User: The target is the halobacterial output domain-containing protein from Haloferax elongans.

Target sequence: MLSSLDYDEVMGEYRAKVSVDCPSVTHAIADSVASILGKDACDIPPLAETVDPDALNQLFRDSPLGPQGRRLTFTYEAFEVTVSSNGTLRLRR

Starting nanobody, numbered sequentially: QVQLQESGGGLVQPGGSLRLSCAASGDISTINEFGWYRQSPGKQRELVATIFRNGLTIHVYSVKGRFTISRENAKNAWYLQMNSLKPEDTGVYYCHAQRNPDDDSWGQGTQVTVSS

Modelled complex:
């Protein structure tokens, strides 16, 4: 479970390191967005309605070239969300 | 209505440490978000750190790695541990508790001065 975020006041974005697996990333995004918006998680749409779990799984798959800085960017509840294969999570409103 | 009182401010040299405390009275069982804010002369009050009911914390980049927000539920208290203090950290620090956007409380503030 994600325990902390950092907020970059200059760039206007939240950042965290997360475990590179679909359940951890999914939990981190949903919990973070719900908390920042002041809502219960049950009051926002499930993340699966916005991002395909297969895309997240593909982000974390092994590559012959190693971790190549793969990333997935999408919009969720008015946040621009970026997840990197190295476990970096970024949220920008 | 929750009432909040800050303590632990003072004068400290650059590189020093302080621990701010915020004691709450009243019913805190429904507080969803607690924050520390600071205000320098001539500036707007700005967020420093937040802790949510579920334990998630947010720290602004200017204090990352130096300040830590924490909570002690048994004492109805929240803390801000402030390490490696810099002159730009000088200001009045306020605690803030919120049940929802329309139901919040502020403390009176405690002065922190970082000066040689």
């Amino acid at each position: 479970m994600l325990s902390s975020l950092d907020y970059d006041e200059v760039m206007g974005e939240y950042r965290a390191k997360v475990s590179v697996d679909c359940p951890s990333v999914t939990h981190a995004i949903a919990d973070s967005v719900a908390s920042i918006l002041g809502k219960d998680a049950c009051d926002i749409p499930p993340l699966a309605e916005t991002v395909d779990p297969d895309a997240l799984n593909q982000l974390f798959r092994d590559s012959p070239l190693g971790p190549q800085g793969r990333r997935l960017t999408f919009t969720y509840e008015a946040f621009e969300v970026t997840v990197s294969s190295n476990g970096t999570l970024r949220l920008r409103r | 209505q929750v009432q909040l009182q800050e303590s632990g401010g003072g004068l400290v040299q650059p590189g020093g440490s302080l621990r701010l405390s915020c004691a709450a009275s009243g019913d805190i069982s429904t507080i969803n978000e607690f924050g520390w804010y600071r205000q320098s002369p001539g500036k707007q009050r700005e967020l420093v750190a937040t802790i949510f009911r579920n334990g998630l914390t947010i720290h602004v980049y200017s204090v990352k790695g130096r300040f830590t927000i924490s909570r002690e539920n048994a004492k109805n208290a929240w803390y801000l541990q402030m390490n490696s203090l810099k002159p730009e950290d000088t200001g009045v620090y306020y605690c803030h508790a919120q049940r929802n956007p329309d139901d919040d409380s502020w403390g009176q503030g405690t002065q922190v001065t970082v000066s040689s």

Advisor: Every structure and outcome here comes from a prediction model, with no binding measurements behind it.

User: The first step is I58V with N100G. True or false: this variant is predicted to outperform the starting binder.

Advisor: False, the two are predicted to tie, so the start remains the reference. In CDR2, valine is one carbon smaller than isoleucine but still rests against target L5 and Y14. Position 100 in CDR3 has no lasting target contact with either residue.

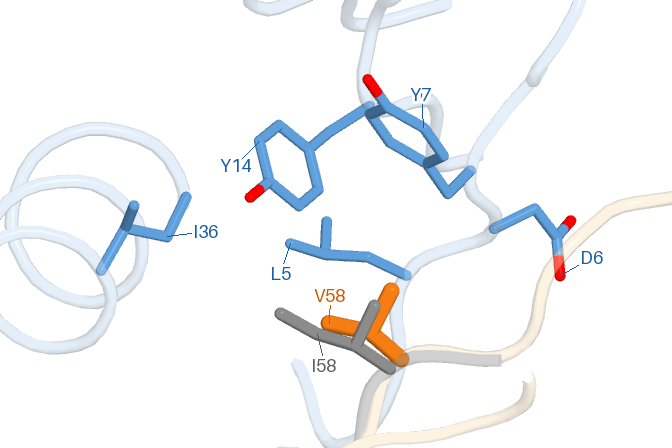
I58V near target L5, Y7 and Y14, with the old side chain gray, the new one orange and target residues blue. Here and below, any dashes link polar atoms that lie close in one sampled model; only those that persist from model to model count as bonds in the text.

User: Do F52Y and I58R reduce the binder's predicted affinity?

Advisor: Yes, predicted affinity falls sharply, and both are dropped. In the reference, CDR2's F52 lies against target S35 and I58 against target L5 and Y14, but the variant has no reliable docking. Arginine's charge plausibly suits that nonpolar patch poorly, though tyrosine's added hydroxyl cannot be excluded as a cause.

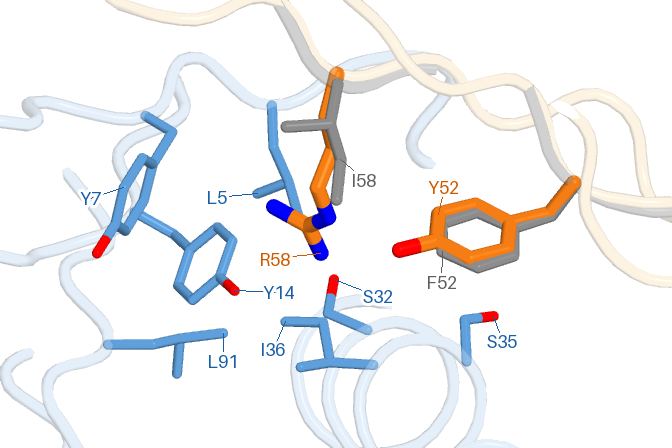
I58R and F52Y laid onto the reference pose, near target L5, Y14, S35 and I36.

User: Sort L56Q with I58A by prediction: stronger binder, weaker binder or no change.

Advisor: A much weaker predicted binder, so the reference stays. L56 in CDR2 normally nestles along target L2, S3, S4 and L5. Glutamine makes that side chain polar, while alanine shortens the reach from 58 toward target L5 and Y14. Either could explain why the model finds no convincing placement.

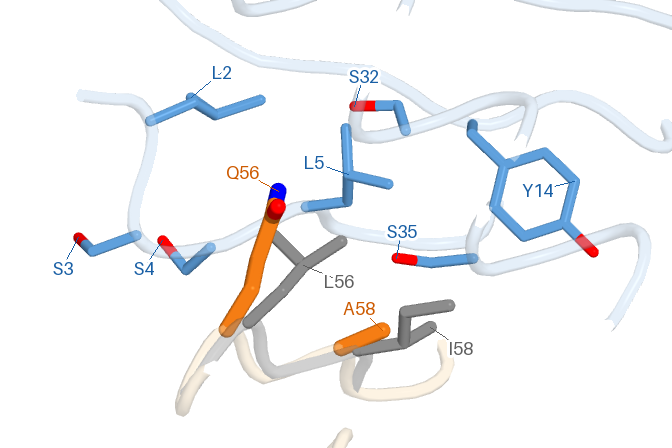
L56Q and I58A laid onto the reference pose, near target L2 to L5 and Y14.

User: Compare I58V plus Q98K with the reference: which is predicted to bind more tightly?

Advisor: The variant, by a large predicted margin, and it becomes the reference. V58 keeps isoleucine's contacts with target L5 and Y14, and neither glutamine nor lysine at 98 in CDR3 steadily touches the target. The contacts do not explain the gain. The earlier tie involving I58V hints at Q98K, but neither substitution is tested alone.

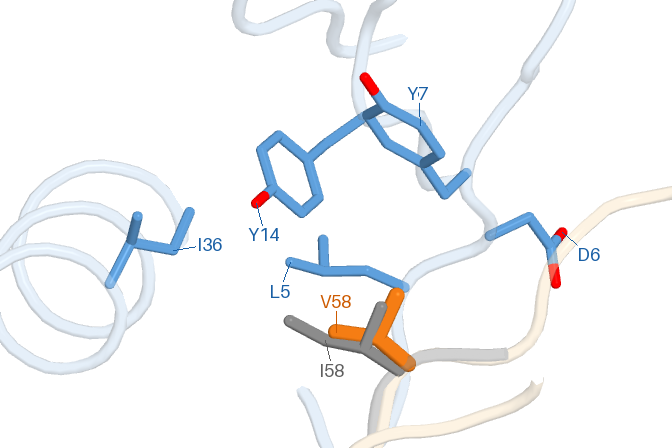
I58V near target L5, Y7, Y14 and I36.

User: True or false: T57L with H59V would outperform this reference in predicted binding.

Advisor: False, it is predicted to underperform and is set aside. Both CDR2 positions keep their backbone hydrogen bonds, 57 with target S3 and L5, and 59 with target L5 and Y7, as in paired β-strands. L57 adds a contact with target S4, but the binder's framework Y61 stops packing against target Y7. That loss may outweigh the addition.

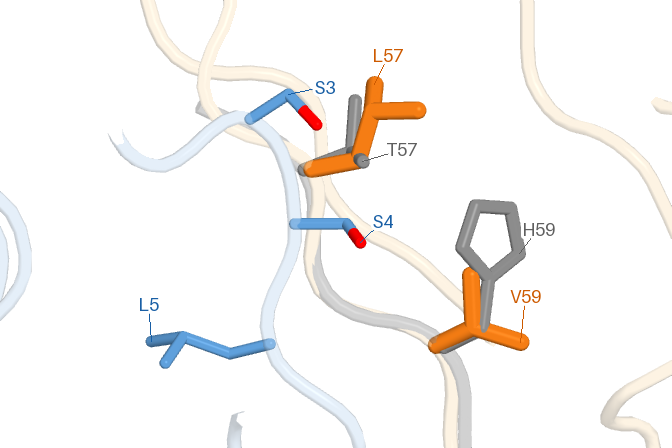
T57L and H59V beside target S3, S4 and L5.

User: Is affinity expected to drop with L56A and T57Y?

Advisor: Yes, a steep drop is expected, and the reference holds. Alanine removes most of the side chain lying along target L2 to L5, and tyrosine puts a bulky ring where the binder's backbone pairs with target S3 and L5. No trustworthy complex emerges, and either change could be responsible.

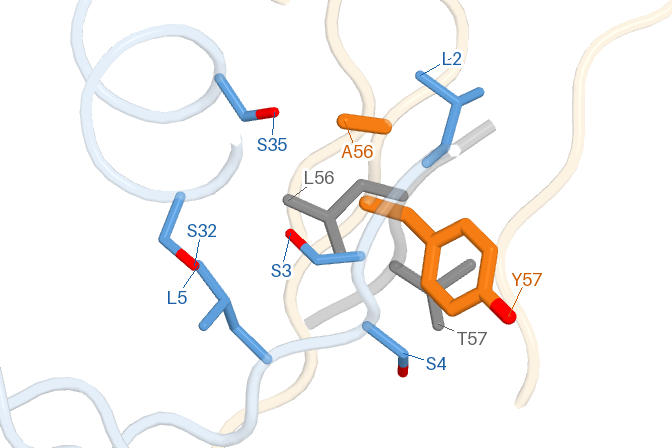
L56A and T57Y near target L2, S3, S4 and L5.

User: Where do N54S and L56N fall: predicted stronger, weaker or unchanged?

Advisor: Far weaker in the prediction, so neither is kept. The reference's N54, in CDR2, hydrogen bonds to target S35, which the shorter serine may not reach. Asparagine at 56 is near leucine's size but polar, probably a poor match for target L2 and L5. The model cannot place this variant with confidence.

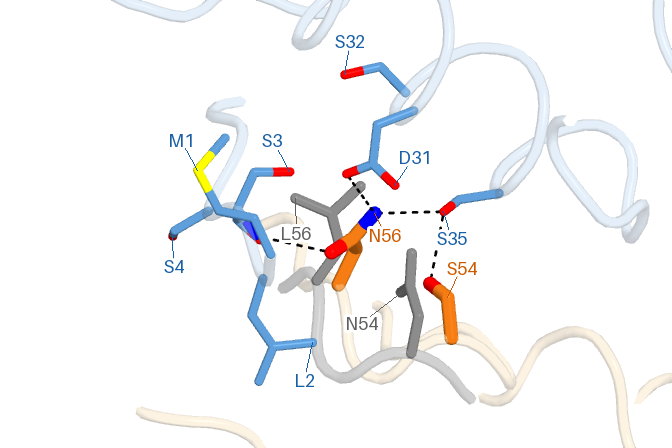
L56N and N54S near target L2, S3, S4 and S35.

User: Which has the tighter modelled binding, F52H with V58P or the reference?

Advisor: The reference, by far in the model, and it stays. Its F52 packs against S35 and I36 on a target helix, and V58 against target L5 and Y14. The variant's docking is uncertain. Histidine is smaller and more polar than phenylalanine, and proline may distort the binder's strand between the hydrogen-bonding residues 57 and 59.

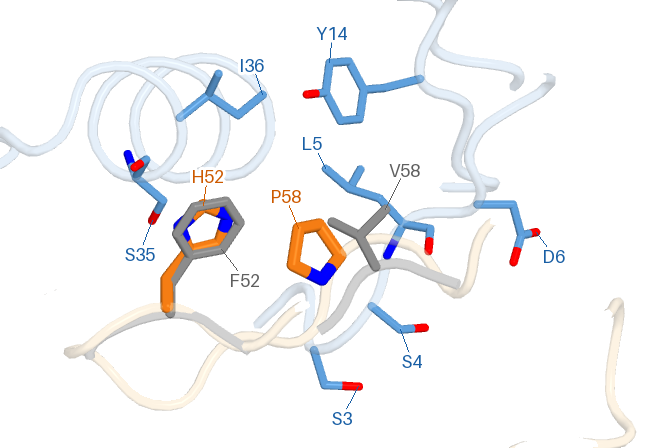
V58P and F52H laid onto the reference pose, near target L5, Y14, S35 and I36.

User: True or false: N54D with L56W is predicted to beat the reference.

Advisor: False, it is predicted to fall far short and is discarded. Aspartate brings a negative charge to the position that hydrogen bonds with target S35. Tryptophan is hydrophobic, but may be too large for leucine's place along target L2 to L5. Without a dependable pose, both explanations remain tentative.

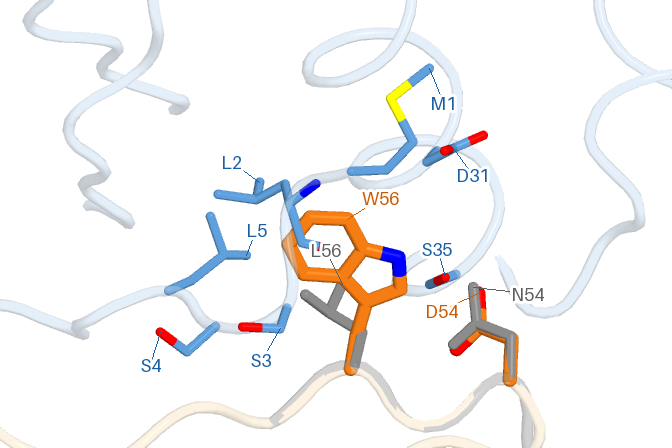
L56W and N54D laid onto the reference pose, near target L2 to L5, D31 and S35.

User: Do F52Y and G55S lower the computed affinity?

Advisor: No, computed affinity seems steady, and the reference is unchanged. Y52 meets target S35 and I36 just as phenylalanine does, and CDR2's position 55 only grazes target S3 as either glycine or serine. Since tyrosine is tolerated here, I58R looks the likelier cause of the loss in the second step.

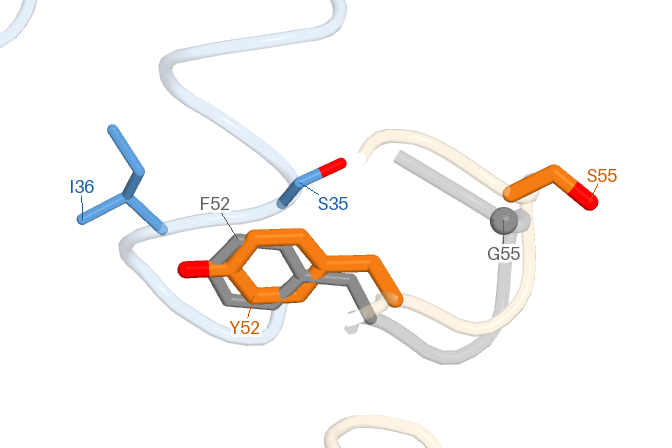
F52Y and G55S near target S35 and I36.

User: Which predicted bin takes F52K with L56V: stronger, weaker or no change?

Advisor: Weaker, with a large predicted loss, so both are left behind. Lysine replaces the ring against target S35 and I36 with a flexible, charged chain. Valine stays nonpolar but may be too short to cover target L2 to L5 as leucine does. The variant finds no settled position on the target.

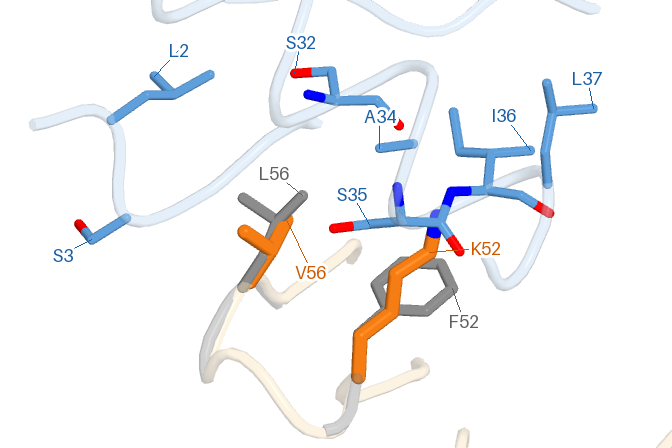
L56V and F52K laid onto the reference pose, near target L2, S3, S35 and I36.

User: Compare N32K plus F34V with the reference: which should bind more tightly?

Advisor: The variant is predicted to bind more tightly, and both CDR1 substitutions join the reference. N32 has no persistent target contact, whereas the longer K32 hydrogen bonds to the backbone of target G38, in the loop just past the helix. Position 34 has no steady contact before or after. The new bond is a plausible reason, but an indirect effect of F34V is also possible.

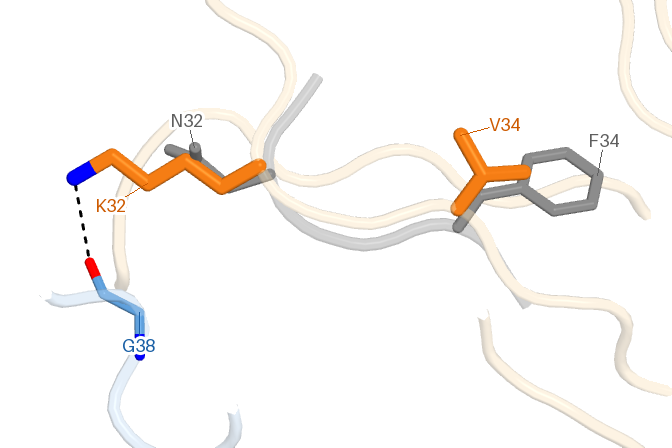
N32K and F34V, with target G38.

User: True or false: E33F with T57G would improve predicted binding.

Advisor: False, predicted binding is far worse, and the reference stands. E33 in CDR1 only brushes target S35, and phenylalanine adds bulk there. T57 pairs with the backbone of target S3 and L5 and also bonds to the S3 backbone through its hydroxyl. Glycine lacks that group and may loosen the strand, though no credible pose is available to separate the effects.

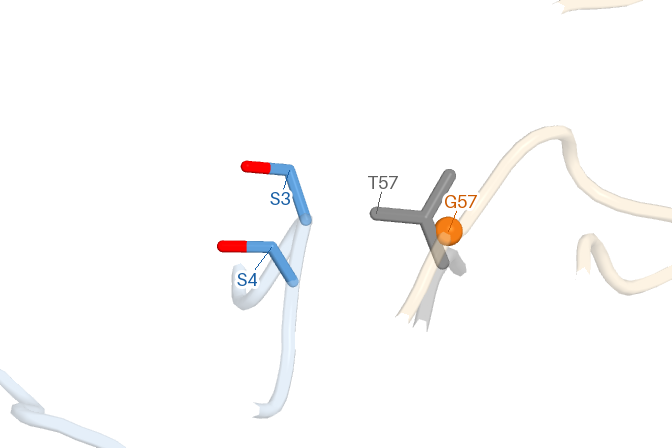
T57G laid onto the reference pose, beside target S3 and S4.

User: Do L56H and P101K cost any predicted affinity?

Advisor: Yes, a great deal by the prediction, and neither is carried forward. Histidine puts a polar ring in leucine's place against target L2 to L5, while P101 in CDR3 makes only glancing contact with target L37. The docking becomes unreliable. Earlier results cast suspicion on position 56, although losing proline could also reshape CDR3.

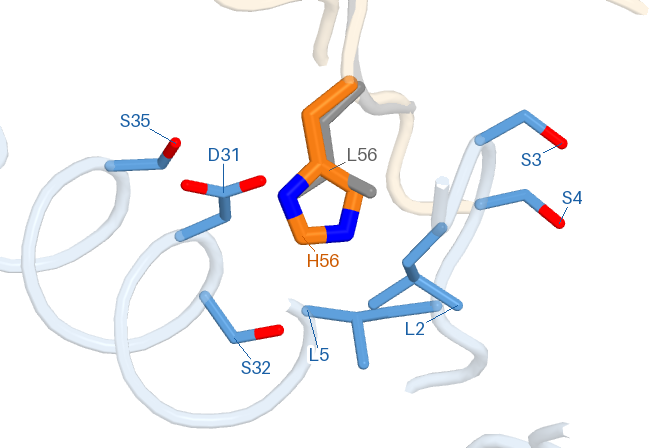
L56H near target L2, S3, S4 and L5.

User: Sort F52H with V58N: predicted stronger, weaker or the same?

Advisor: Much weaker as predicted, leaving the reference in place. Both substitutions make nonpolar contacts more polar, at 52 against target S35 and I36, and at 58 against target L5 and Y14. Burying polar groups without bonding partners is costly, which may be why no clear binding mode appears.

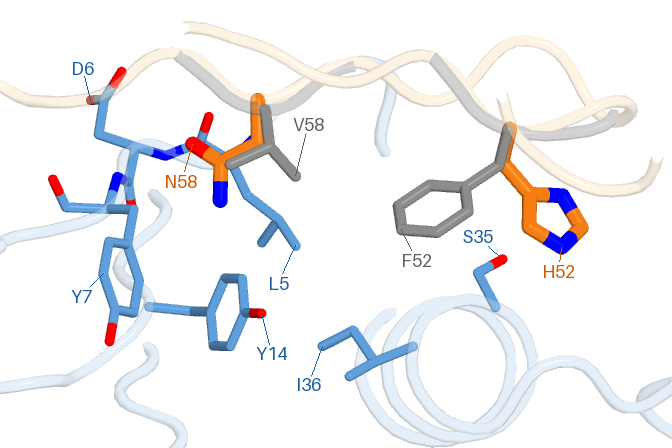
V58N and F52H laid onto the reference pose, near target L5, Y14, S35 and I36.

User: Between K32H with V58R and the reference, which is the tighter predicted binder?

Advisor: The reference, by a wide predicted margin. Histidine may be too short to keep lysine's bond to target G38, and arginine again brings bulk and charge against target L5 and Y14. As with the earlier arginine at 58, the model cannot dock the variant convincingly.

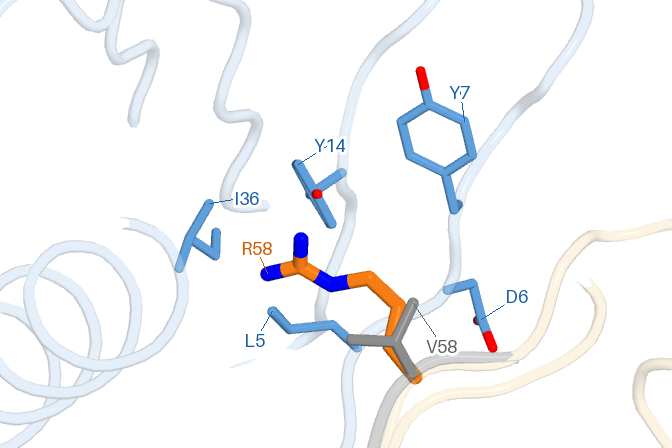
V58R laid onto the reference pose, near target L5, Y7 and Y14.

User: Which design is best overall, and what does this target want from a binder?

Advisor: The best carries N32K, F34V, I58V and Q98K. It is predicted to bind far better than the start, with a confidently modelled interface.

Its sequence: QVQLQESGGGLVQPGGSLRLSCAASGDISTIKEVGWYRQSPGKQRELVATIFRNGLTVHVYSVKGRFTISRENAKNAWYLQMNSLKPEDTGVYYCHAKRNPDDDSWGQGTQVTVSS

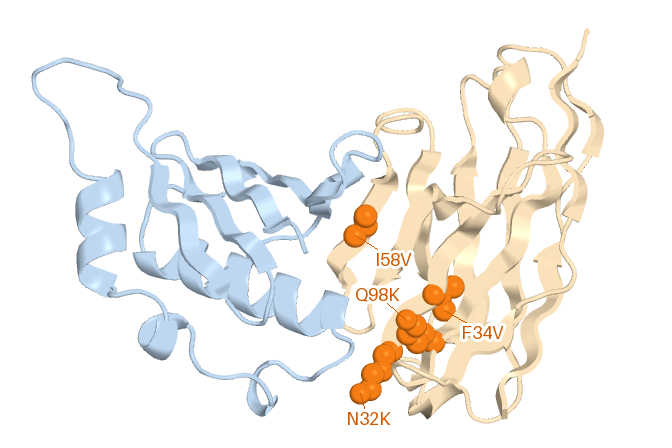
The final complex, with the target pale blue, the binder pale orange and side chains that differ from the start as orange spheres.

The predictions favor a binder that pairs its backbone with target S3, L5 and Y7 through T57, H59 and Y61. The framework extends this surface: V60 lies against target Y7 and E9, Y61 and S62 hydrogen bond to target R15 and E9 respectively, and K64 forms a salt bridge with target D6. These framework residues are never varied, so their best side chains are unknown.

Along the paired strand, the predictions favor leucine at 56 and a branched nonpolar residue, valine or isoleucine, at 58. Against the target's helix, they favor phenylalanine or tyrosine at 52 and keeping N54 for its bond to target S35. K32, reaching target G38, is worth retaining along with V34 and K98, whose roles the contacts leave unexplained.

The predictions argue against replacing L56 or T57, putting histidine or lysine at 52, or making 58 charged, polar, very small or proline. Every substitution comes paired with another, so these preferences are inferred from the overall pattern.